# Mutations in a minibinder against a secreted Pseudomonas protein

The target is a secreted protein from Pseudomonas.

Target sequence: MKHQTLLISFLCCISLFANATDVPIKEGMSFVSARKALLQSGWKPNKTYSGEYGVENILMRKGFVEVESCSMGVQYCIFNYTKNNTCLGVGTVGEEIKDMRIYSWNFECPDVEQENLEK

Starting binder: QLILRARYGLMEAARLQRQLRRKAREQGAPFEPDPDDPNAYRFTSPDGNVYKLRHTPDGYYDYYVYREQ

This is the structural model for those sequences.
Amino acid sequence: MKHQTLLISFLCCISLFANATDVPIKEGMSFVSARKALLQSGWKPNKTYSGEYGVENILMRKGFVEVESCSMGVQYCIFNYTKNNTCLGVGTVGEEIKDMRIYSWNFECPDVEQENLEK
Amino acid sequence: QLILRARYGLMEAARLQRQLRRKAREQGAPFEPDPDDPNAYRFTSPDGNVYKLRHTPDGYYDYYVYREQ
């Protein structure tokens, strides 16, 4: 337990400050392009939803397991990612994947509850 | 009767909607379309509180908590 692992971990944590300002997405960017950039930058899909809701279930079946919720009415969807214990929630507007564009994002963590598996 | 009224934008409403679905499930209550309001979903807790989320035509969401009579 002599510190070599801690030093490596500390160097990785020092990058946290620079990475916090370096999320490779912008407002209005297509969701497809933004998702690709996030995955290439080391963000991982964060699966938090396991119910059978309409739009969310469709998105998950298409491989977007990171979807958290889509609002009714105006379709605003939240997609969750993690990197180095940091959460990223990405909000989109658009009905279909190809038309979805980035609206906003934040570093809030979603609920981690497993709805279907708790019973 | 009315305990809370608030208005939310898109991201807050999407997060709140998931929280309400979870709250309803934890309490054994259905979170379902309001039979009297086609733009709204609601559930009734065992203690009698109704939690309702309503989409408005101007693109906002109204959130209500009230006690059913």
């Amino acid at each position: 337990m002599k510190h070599q692992t801690l030093l490596i971990s500390f160097l990785c944590c020092i990058s946290l400050f620079a990475n916090a300002t370096d999320v490779p997405i912008k407002e209005g960017m297509s969701f497809v392009s933004a998702r690709k950039a996030l995955l290439q930058s080391g963000w991982k899909p964060n699966k938090t939803y396991s119910g059978e809701y309409g739009v969310e279930n469709i998105l998950m079946r298409k491989g977007f397991v990171e979807v958290e919720s889509c609002s009714m009415g105006v379709q605003y969807c939240i997609f969750n990612y993690t990197k180095n214990n940091t959460c990223l929630g990405v909000g989109t507007v658009g009905e279909e994947i190809k038309d979805m564009r980035i609206y906003s994002w934040n570093f809030e963590c979603p609920d981690v509850e497993q709805e279907n598996l708790e019973k | 009767q009315l305990i809370l009224r608030a208005r939310y934008g898109l991201m807050e409403a999407a997060r709140l909607q998931r929280q309400l679905r979870r709250k309803a499930r934890e309490q054994g209550a259905p979170f379902e379309p309001d039979p009297d309001d086609p733009n709204a979903y609601r559930f009734t807790s065992p203690d009698g509180n109704v939690y309702k989320l309503r989409h408005t035509p101007d693109g906002y969401y109204d959130y209500y908590v009230y006690r059913e009579q």

All structures and binding effects reported here come from predictions rather than measurements.

(1) The first variant puts valine in place of Arg15 and tyrosine in place of Arg25, both in the binder's helix. The starting binder, initially the working design, has no reliable placement on the target, so its contacts are unknown. The predicted effect on binding is detrimental. The variant is also unplaced, leaving the cause unclear.

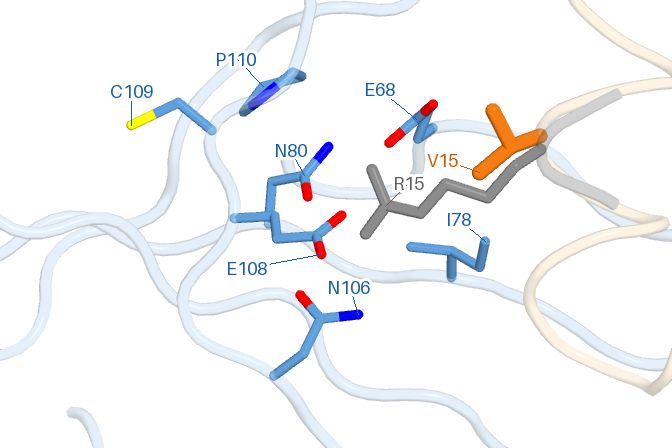
Valine (orange) in place of binder Arg15 (gray), with target Glu68, Asn80 and Glu108 (blue). Only one of the repeated predictions is pictured each time, with dashes for its possible hydrogen bonds; the text goes by what most predictions agree on, which may be fewer bonds.

(2) With arginine in place of Met11 and serine in place of Arg15 in the helix, and glutamate in place of Ala40 in the second strand, the modelled interface becomes weaker. No dependable contacts emerge to explain this.

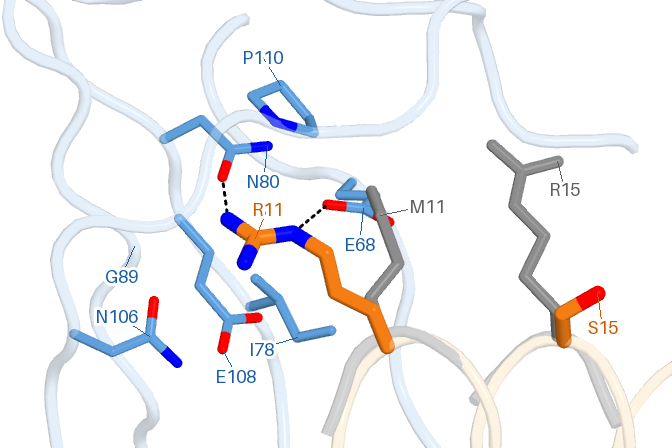
Arginine and serine in place of Met11 and Arg15, superimposed, with target Ile78 and Asn106.

(3) Glutamine in place of Arg18 and glutamate in place of Arg22 make the helix less positive. The prediction is a setback. The binding geometry stays unresolved, so the role of charge is uncertain.

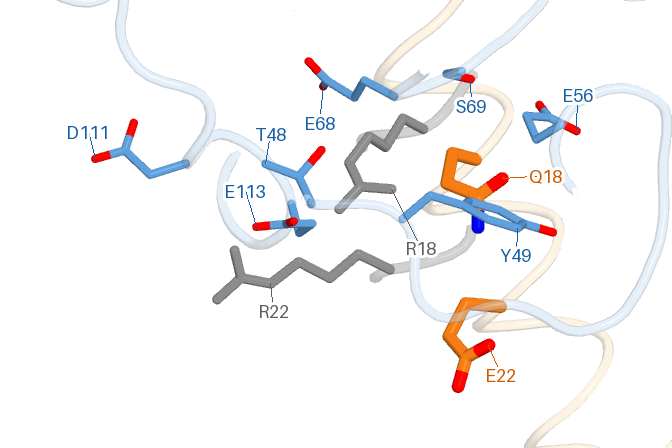
Glutamine and glutamate in place of Arg18 and Arg22, with target Tyr49 and Glu56.

(4) Tyrosine in place of Met11, with phenylalanine in place of Tyr61 in the fourth strand, seems to do little to predicted binding and is not kept. Contacts do appear: Tyr11 lies against target Tyr76, Ile78, Gly89 and Asn106, hydrogen bonding to the last, while Phe61 grazes target Ser71 and Met72. The mutations may offset each other.

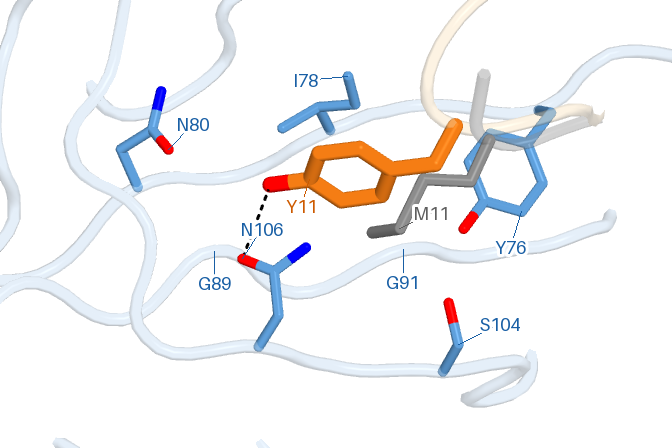
Tyrosine in place of Met11, with target Tyr76, Ile78 and Asn106.

(5) The helix receives isoleucine in place of Leu10, glutamate in place of Arg18 and lysine in place of Arg22. The computed effect is detrimental. Without a credible model of the complex, no contact accounts for it.

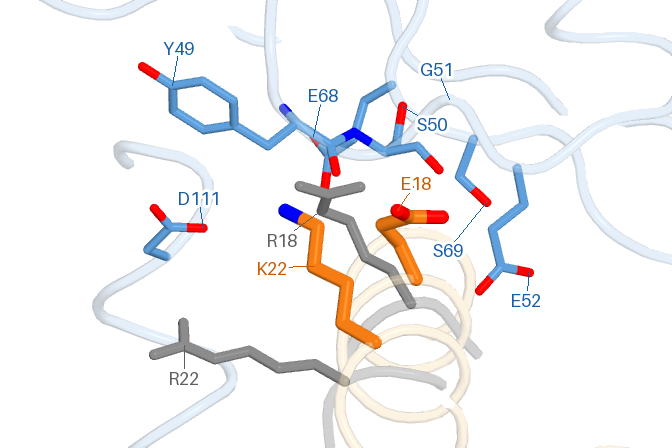
Glutamate and lysine in place of Arg18 and Arg22, with target Tyr49 and Glu68.

(6) Leucine in place of Arg15, methionine in place of Arg18 and histidine in place of Arg21 remove positive charge from the helix. The interface is expected to weaken. Placement remains uncertain, as does the reason.

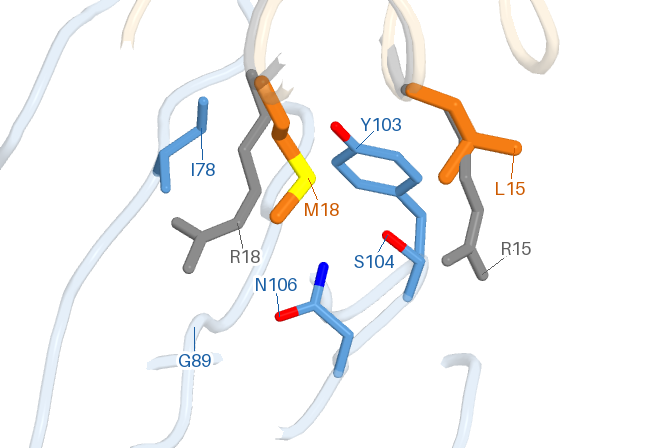
Leucine and methionine in place of Arg15 and Arg18, superimposed, with target Ile78 and Tyr103.

(7) This variant has phenylalanine in place of Met11 in the helix and glutamine in place of Pro33 in a loop. The prediction is a large improvement, and it becomes the working design. Phe11 rests against target Tyr76, Ile78, Gly89 and Asn106, whereas Gln33 makes no lasting contact. The ring plausibly suits this largely nonpolar patch on the target's strands, although neither mutation is tested alone.

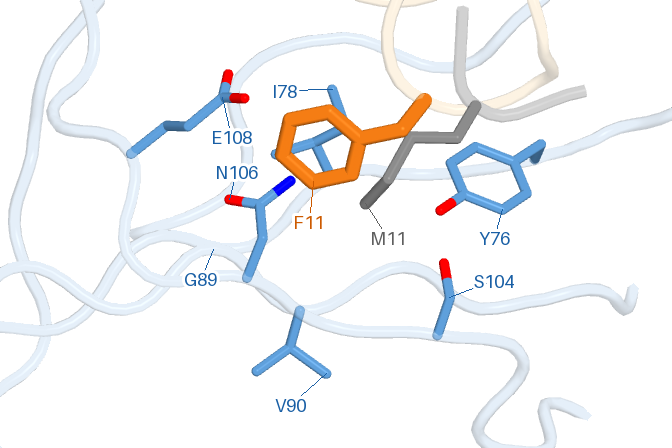
Phenylalanine in place of Met11, with target Tyr76, Ile78, Gly89 and Asn106.

(8) Valine goes in place of Arg18, tyrosine in place of loop residue Phe31 and serine in place of Tyr61. Arg18 touches and hydrogen bonds to target Tyr49, Phe31 leans on target Met72, and Tyr61 hydrogen bonds to that methionine's backbone. The change seems to hurt predicted binding greatly. The binder loses its defined position, perhaps because valine and serine cannot reproduce those bonds.

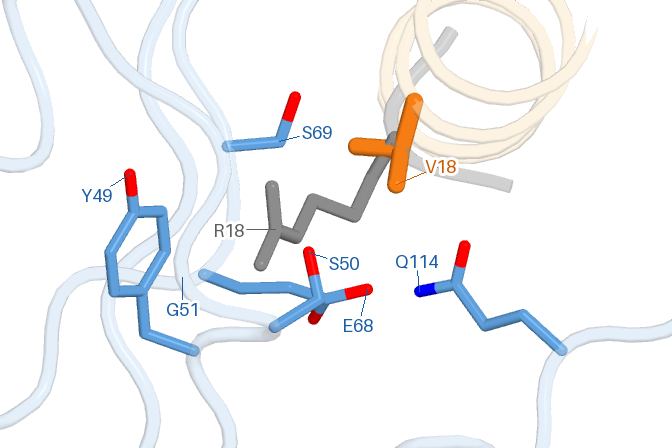
Valine in place of Arg18, with target Tyr49 and Glu68.

(9) Proline in place of Phe11 removes the ring from the nonpolar patch. Arginine in place of Gln17 and phenylalanine in place of Tyr61 alter residues that both hydrogen bond to the backbone of target Met72. The predicted effect is strongly detrimental. No reliable interface remains; proline probably distorts the helix, and phenylalanine lacks tyrosine's bonding hydroxyl.

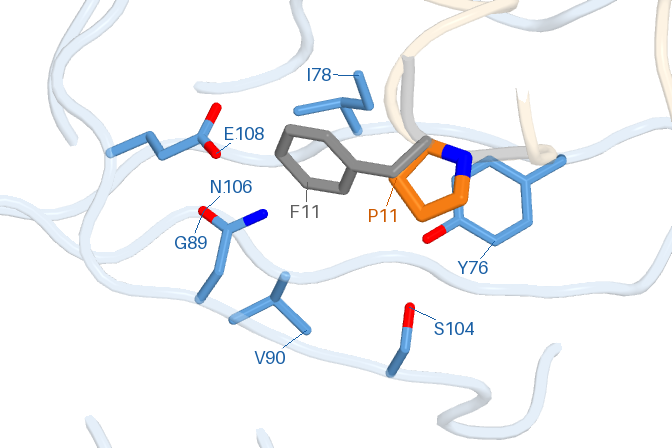
Proline in place of Phe11, superimposed, with target Tyr76 and Ile78.

(10) Valine goes in place of Arg15, which forms salt bridges with target Glu68 and Glu108, and leucine in place of His55, which meets target Val74 from the third strand. The modelled interface becomes much weaker. The variant cannot be placed, possibly because valine leaves those acidic residues unpaired.

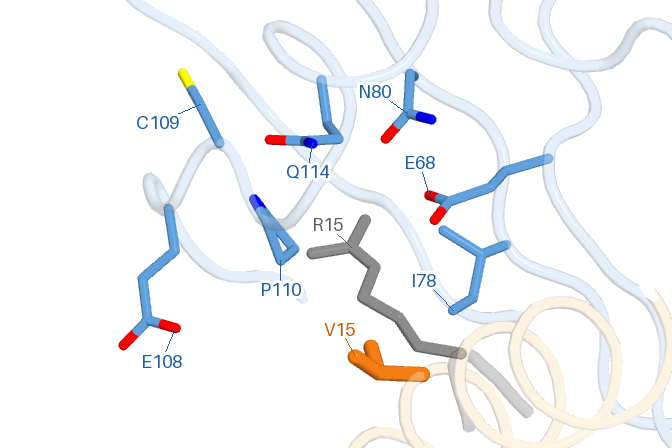
Valine in place of Arg15, with target Glu68, Asn80 and Glu108.

(11) The helix takes arginine in place of Gln19, asparagine in place of Arg22 and glutamine in place of Glu26. Gln19 only brushes target Asp111, and the others have no persistent partner. The prediction is an improvement, and all three mutations join the working design. Arg19 forms a salt bridge with target Asp111, while Asn22 and Gln26 stay free. Binder Arg18 takes over from Arg21 in pairing with target Glu56 and hydrogen bonds to the backbone of target Glu68. Better charge pairing may explain the combined gain.

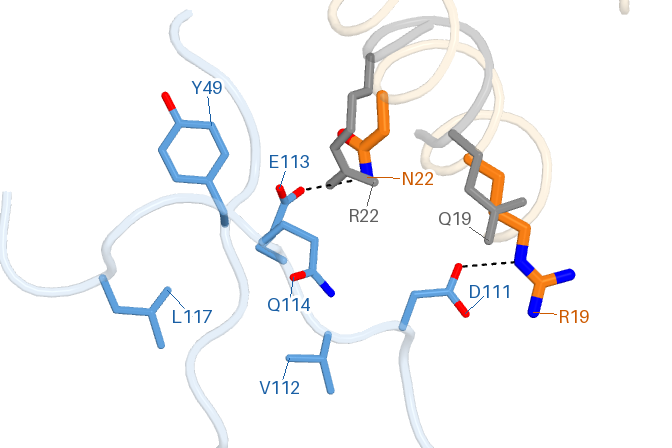
Arginine and asparagine in place of Gln19 and Arg22, with target Tyr49 and Asp111.

(12) Tyrosine goes in place of Phe11 on the nonpolar patch, and glutamate in place of Arg18, the partner of target Glu56. The change seems to hurt predicted binding severely. The binder shifts: Tyr11 hydrogen bonds to target Asn106 and Glu108 but leaves Gly89, and Glu18 only skims the surface. Charge reversal near target Glu56 and Glu68 is a likely cause, though tyrosine may contribute.

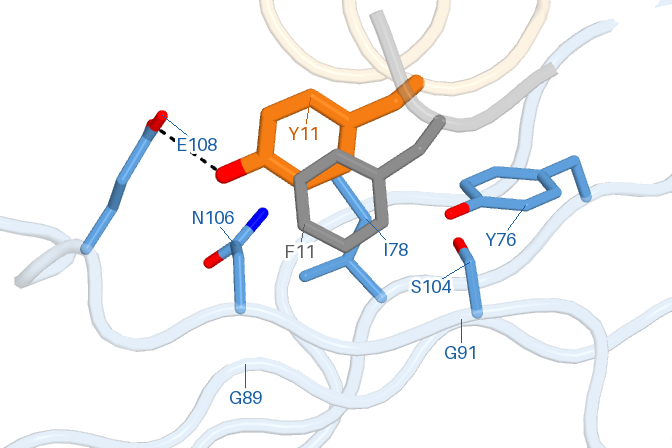
Tyrosine in place of Phe11, with target Tyr76, Asn106 and Glu108.

(13) Glutamine goes in place of Ala14 and threonine in place of Arg15. Ala14 sits against target Ile78, with a backbone hydrogen bond to target Ser69; Arg15 pairs with target Glu68 and Glu108. The computed effect is strongly detrimental. The complex becomes ill defined, plausibly through crowding and lost salt bridges.

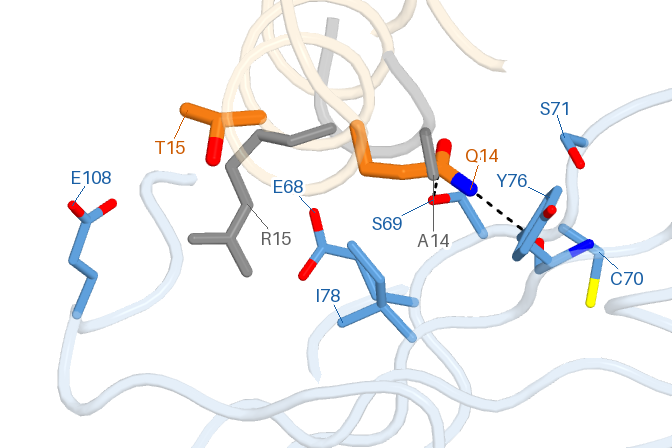
Glutamine and threonine in place of Ala14 and Arg15, with target Glu68, Ser69 and Ile78.

(14) Lysine in place of Phe11 and valine in place of Ala14 alter neighbours of target Ile78, while leucine in place of Tyr41 alters a second-strand contact with target Met72. The interface is expected to be far weaker. No clear binding geometry survives, perhaps partly because a charge fits the nonpolar patch poorly.

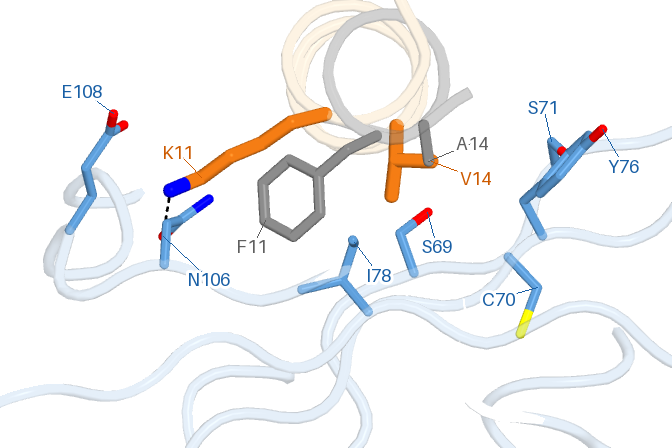
Lysine and valine in place of Phe11 and Ala14, with target Ser69, Tyr76 and Ile78.

(15) Valine goes in place of Phe11 on that patch, and tryptophan in place of Leu53, a third-strand residue without a regular target partner. The prediction is a large setback. The binder no longer docks reliably; valine may cover too little surface, or tryptophan may disturb the fold.

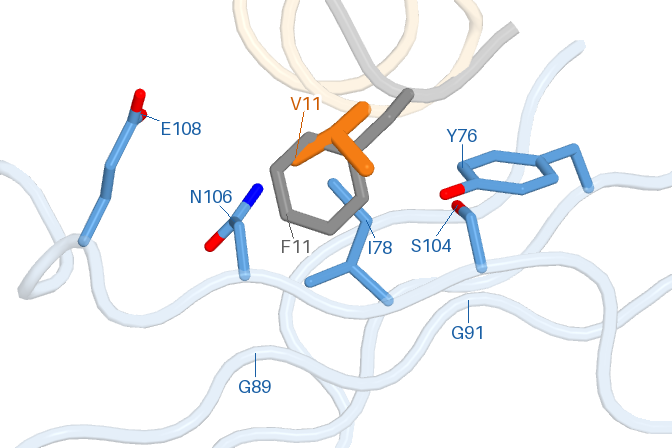
Valine in place of Phe11, with target Ile78 and Gly89.

(16) Proline in place of the patch-covering Phe11, with arginine in place of the unengaged Asn22, seems to hurt predicted binding badly. No contacts can be assigned. Because variant 7 tolerates Arg22, ring loss and helix disruption are the likelier causes.

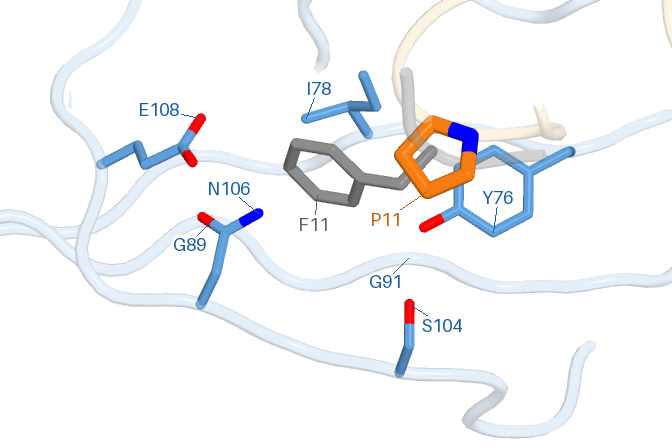
Proline in place of Phe11, with target Tyr76 and Asn106.

(17) Leucine goes in place of Ala14, beside target Ser69 and Ile78, and tyrosine in place of Ala40, which has no stable contact. The predicted effect is strongly detrimental. Tyr40 stays unengaged, while Leu14 keeps the backbone bond and spreads across target Ser69 to Ser71 and Tyr76 to Ile78. The binder shifts, however, parting Phe11 from target Tyr76 and Arg15 from target Pro110, and breaking Gln17's bond to target Met72. Despite its added contacts, the larger side chain probably wedges the helix out of position.

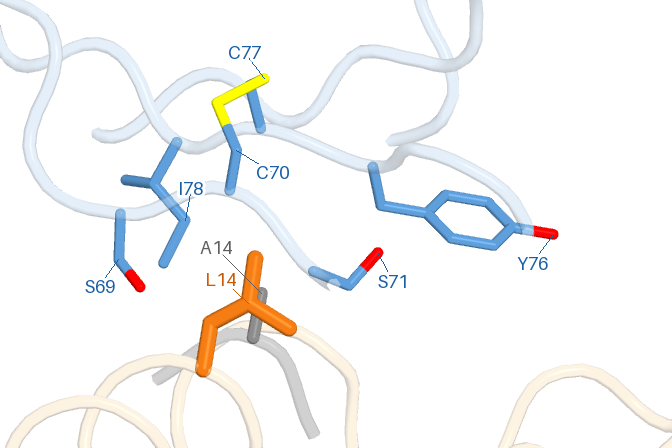
Leucine in place of Ala14, with target Ser69, Tyr76 and Ile78.

(18) Arginine goes in place of Phe11 on the nonpolar patch, histidine in place of the salt-bridging Arg15 and tryptophan in place of the unengaged Ala40. The modelled interface becomes much weaker. The variant finds no settled position, consistent with losing both ring packing and charge pairing.

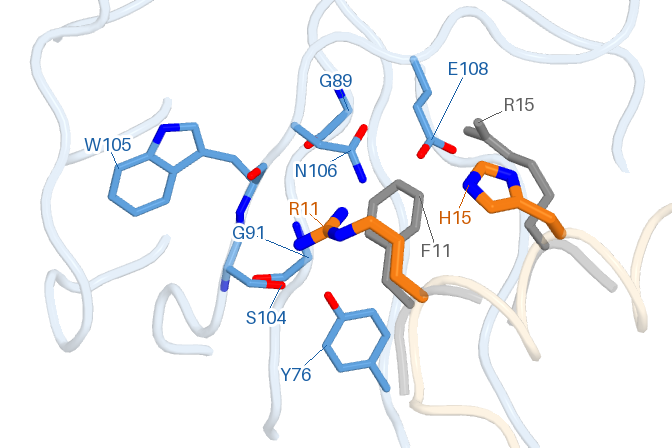
Arginine and histidine in place of Phe11 and Arg15, superimposed, with target Tyr76 and Glu108.

(19) Proline goes in place of Arg19, the partner of target Asp111, and methionine in place of the free Asn22. The prediction is a setback. The binder moves, with Pro19 against target Leu117 and Met22 grazing target Tyr49 and Tyr53. Salt bridges to target Asp111 and Glu56 disappear, which, with possible helix distortion, may explain the decline.

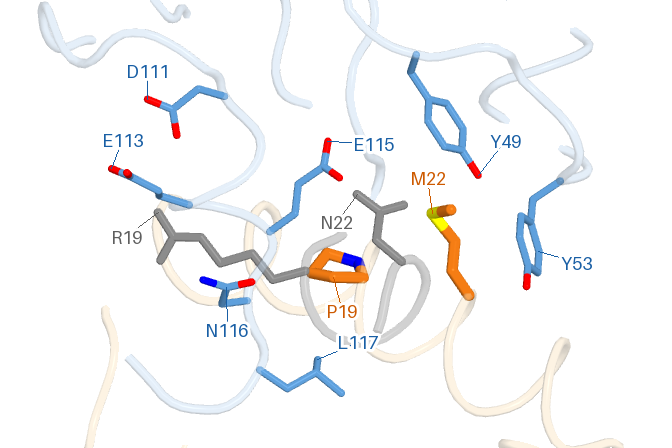
Proline and methionine in place of Arg19 and Asn22, with target Tyr49, Asp111 and Leu117.

Variant 11 is the best design overall and is predicted to bind far better than the start. It carries the new residues Phe11, Arg19, Asn22, Gln26 and Gln33.

Final binder: QLILRARYGLFEAARLQRRLRNKARQQGAPFEQDPDDPNAYRFTSPDGNVYKLRHTPDGYYDYYVYREQ

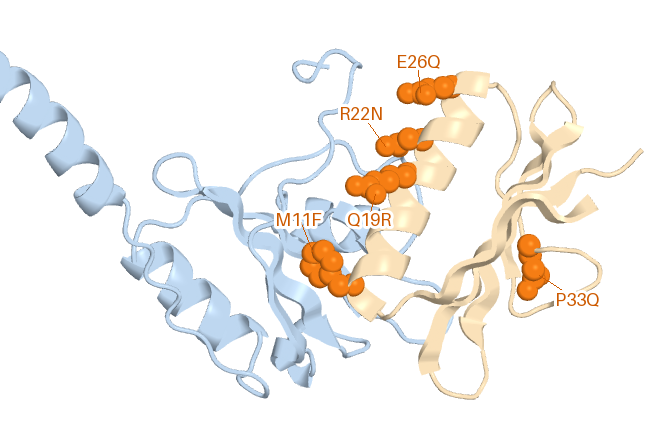
The final complex, with the target pale blue, the binder pale orange and mutated side chains as orange spheres.

The predictions favor a helix that combines nonpolar packing with positive charge. Binder Phe11 supplies an aromatic ring for target Tyr76, Ile78, Gly89 and Asn106, Leu10 extends the packing to target Val74 and Tyr103, and position 14 stays small. Arginines face the target's acidic residues: binder Arg15 pairs with Glu68 and Glu108, Arg18 with Glu56, Arg19 with Asp111 and Arg25 with Glu52. Along the target loop from Ser71 to Val74, binder Gln17 and Tyr61 provide hydrogen bonds, while Tyr41 and His55 add packing.

Although every variant combines mutations, the predictions argue against proline in the helix, small or charged residues at position 11, bulk at position 14, and giving up arginine at positions 15, 18 or 19.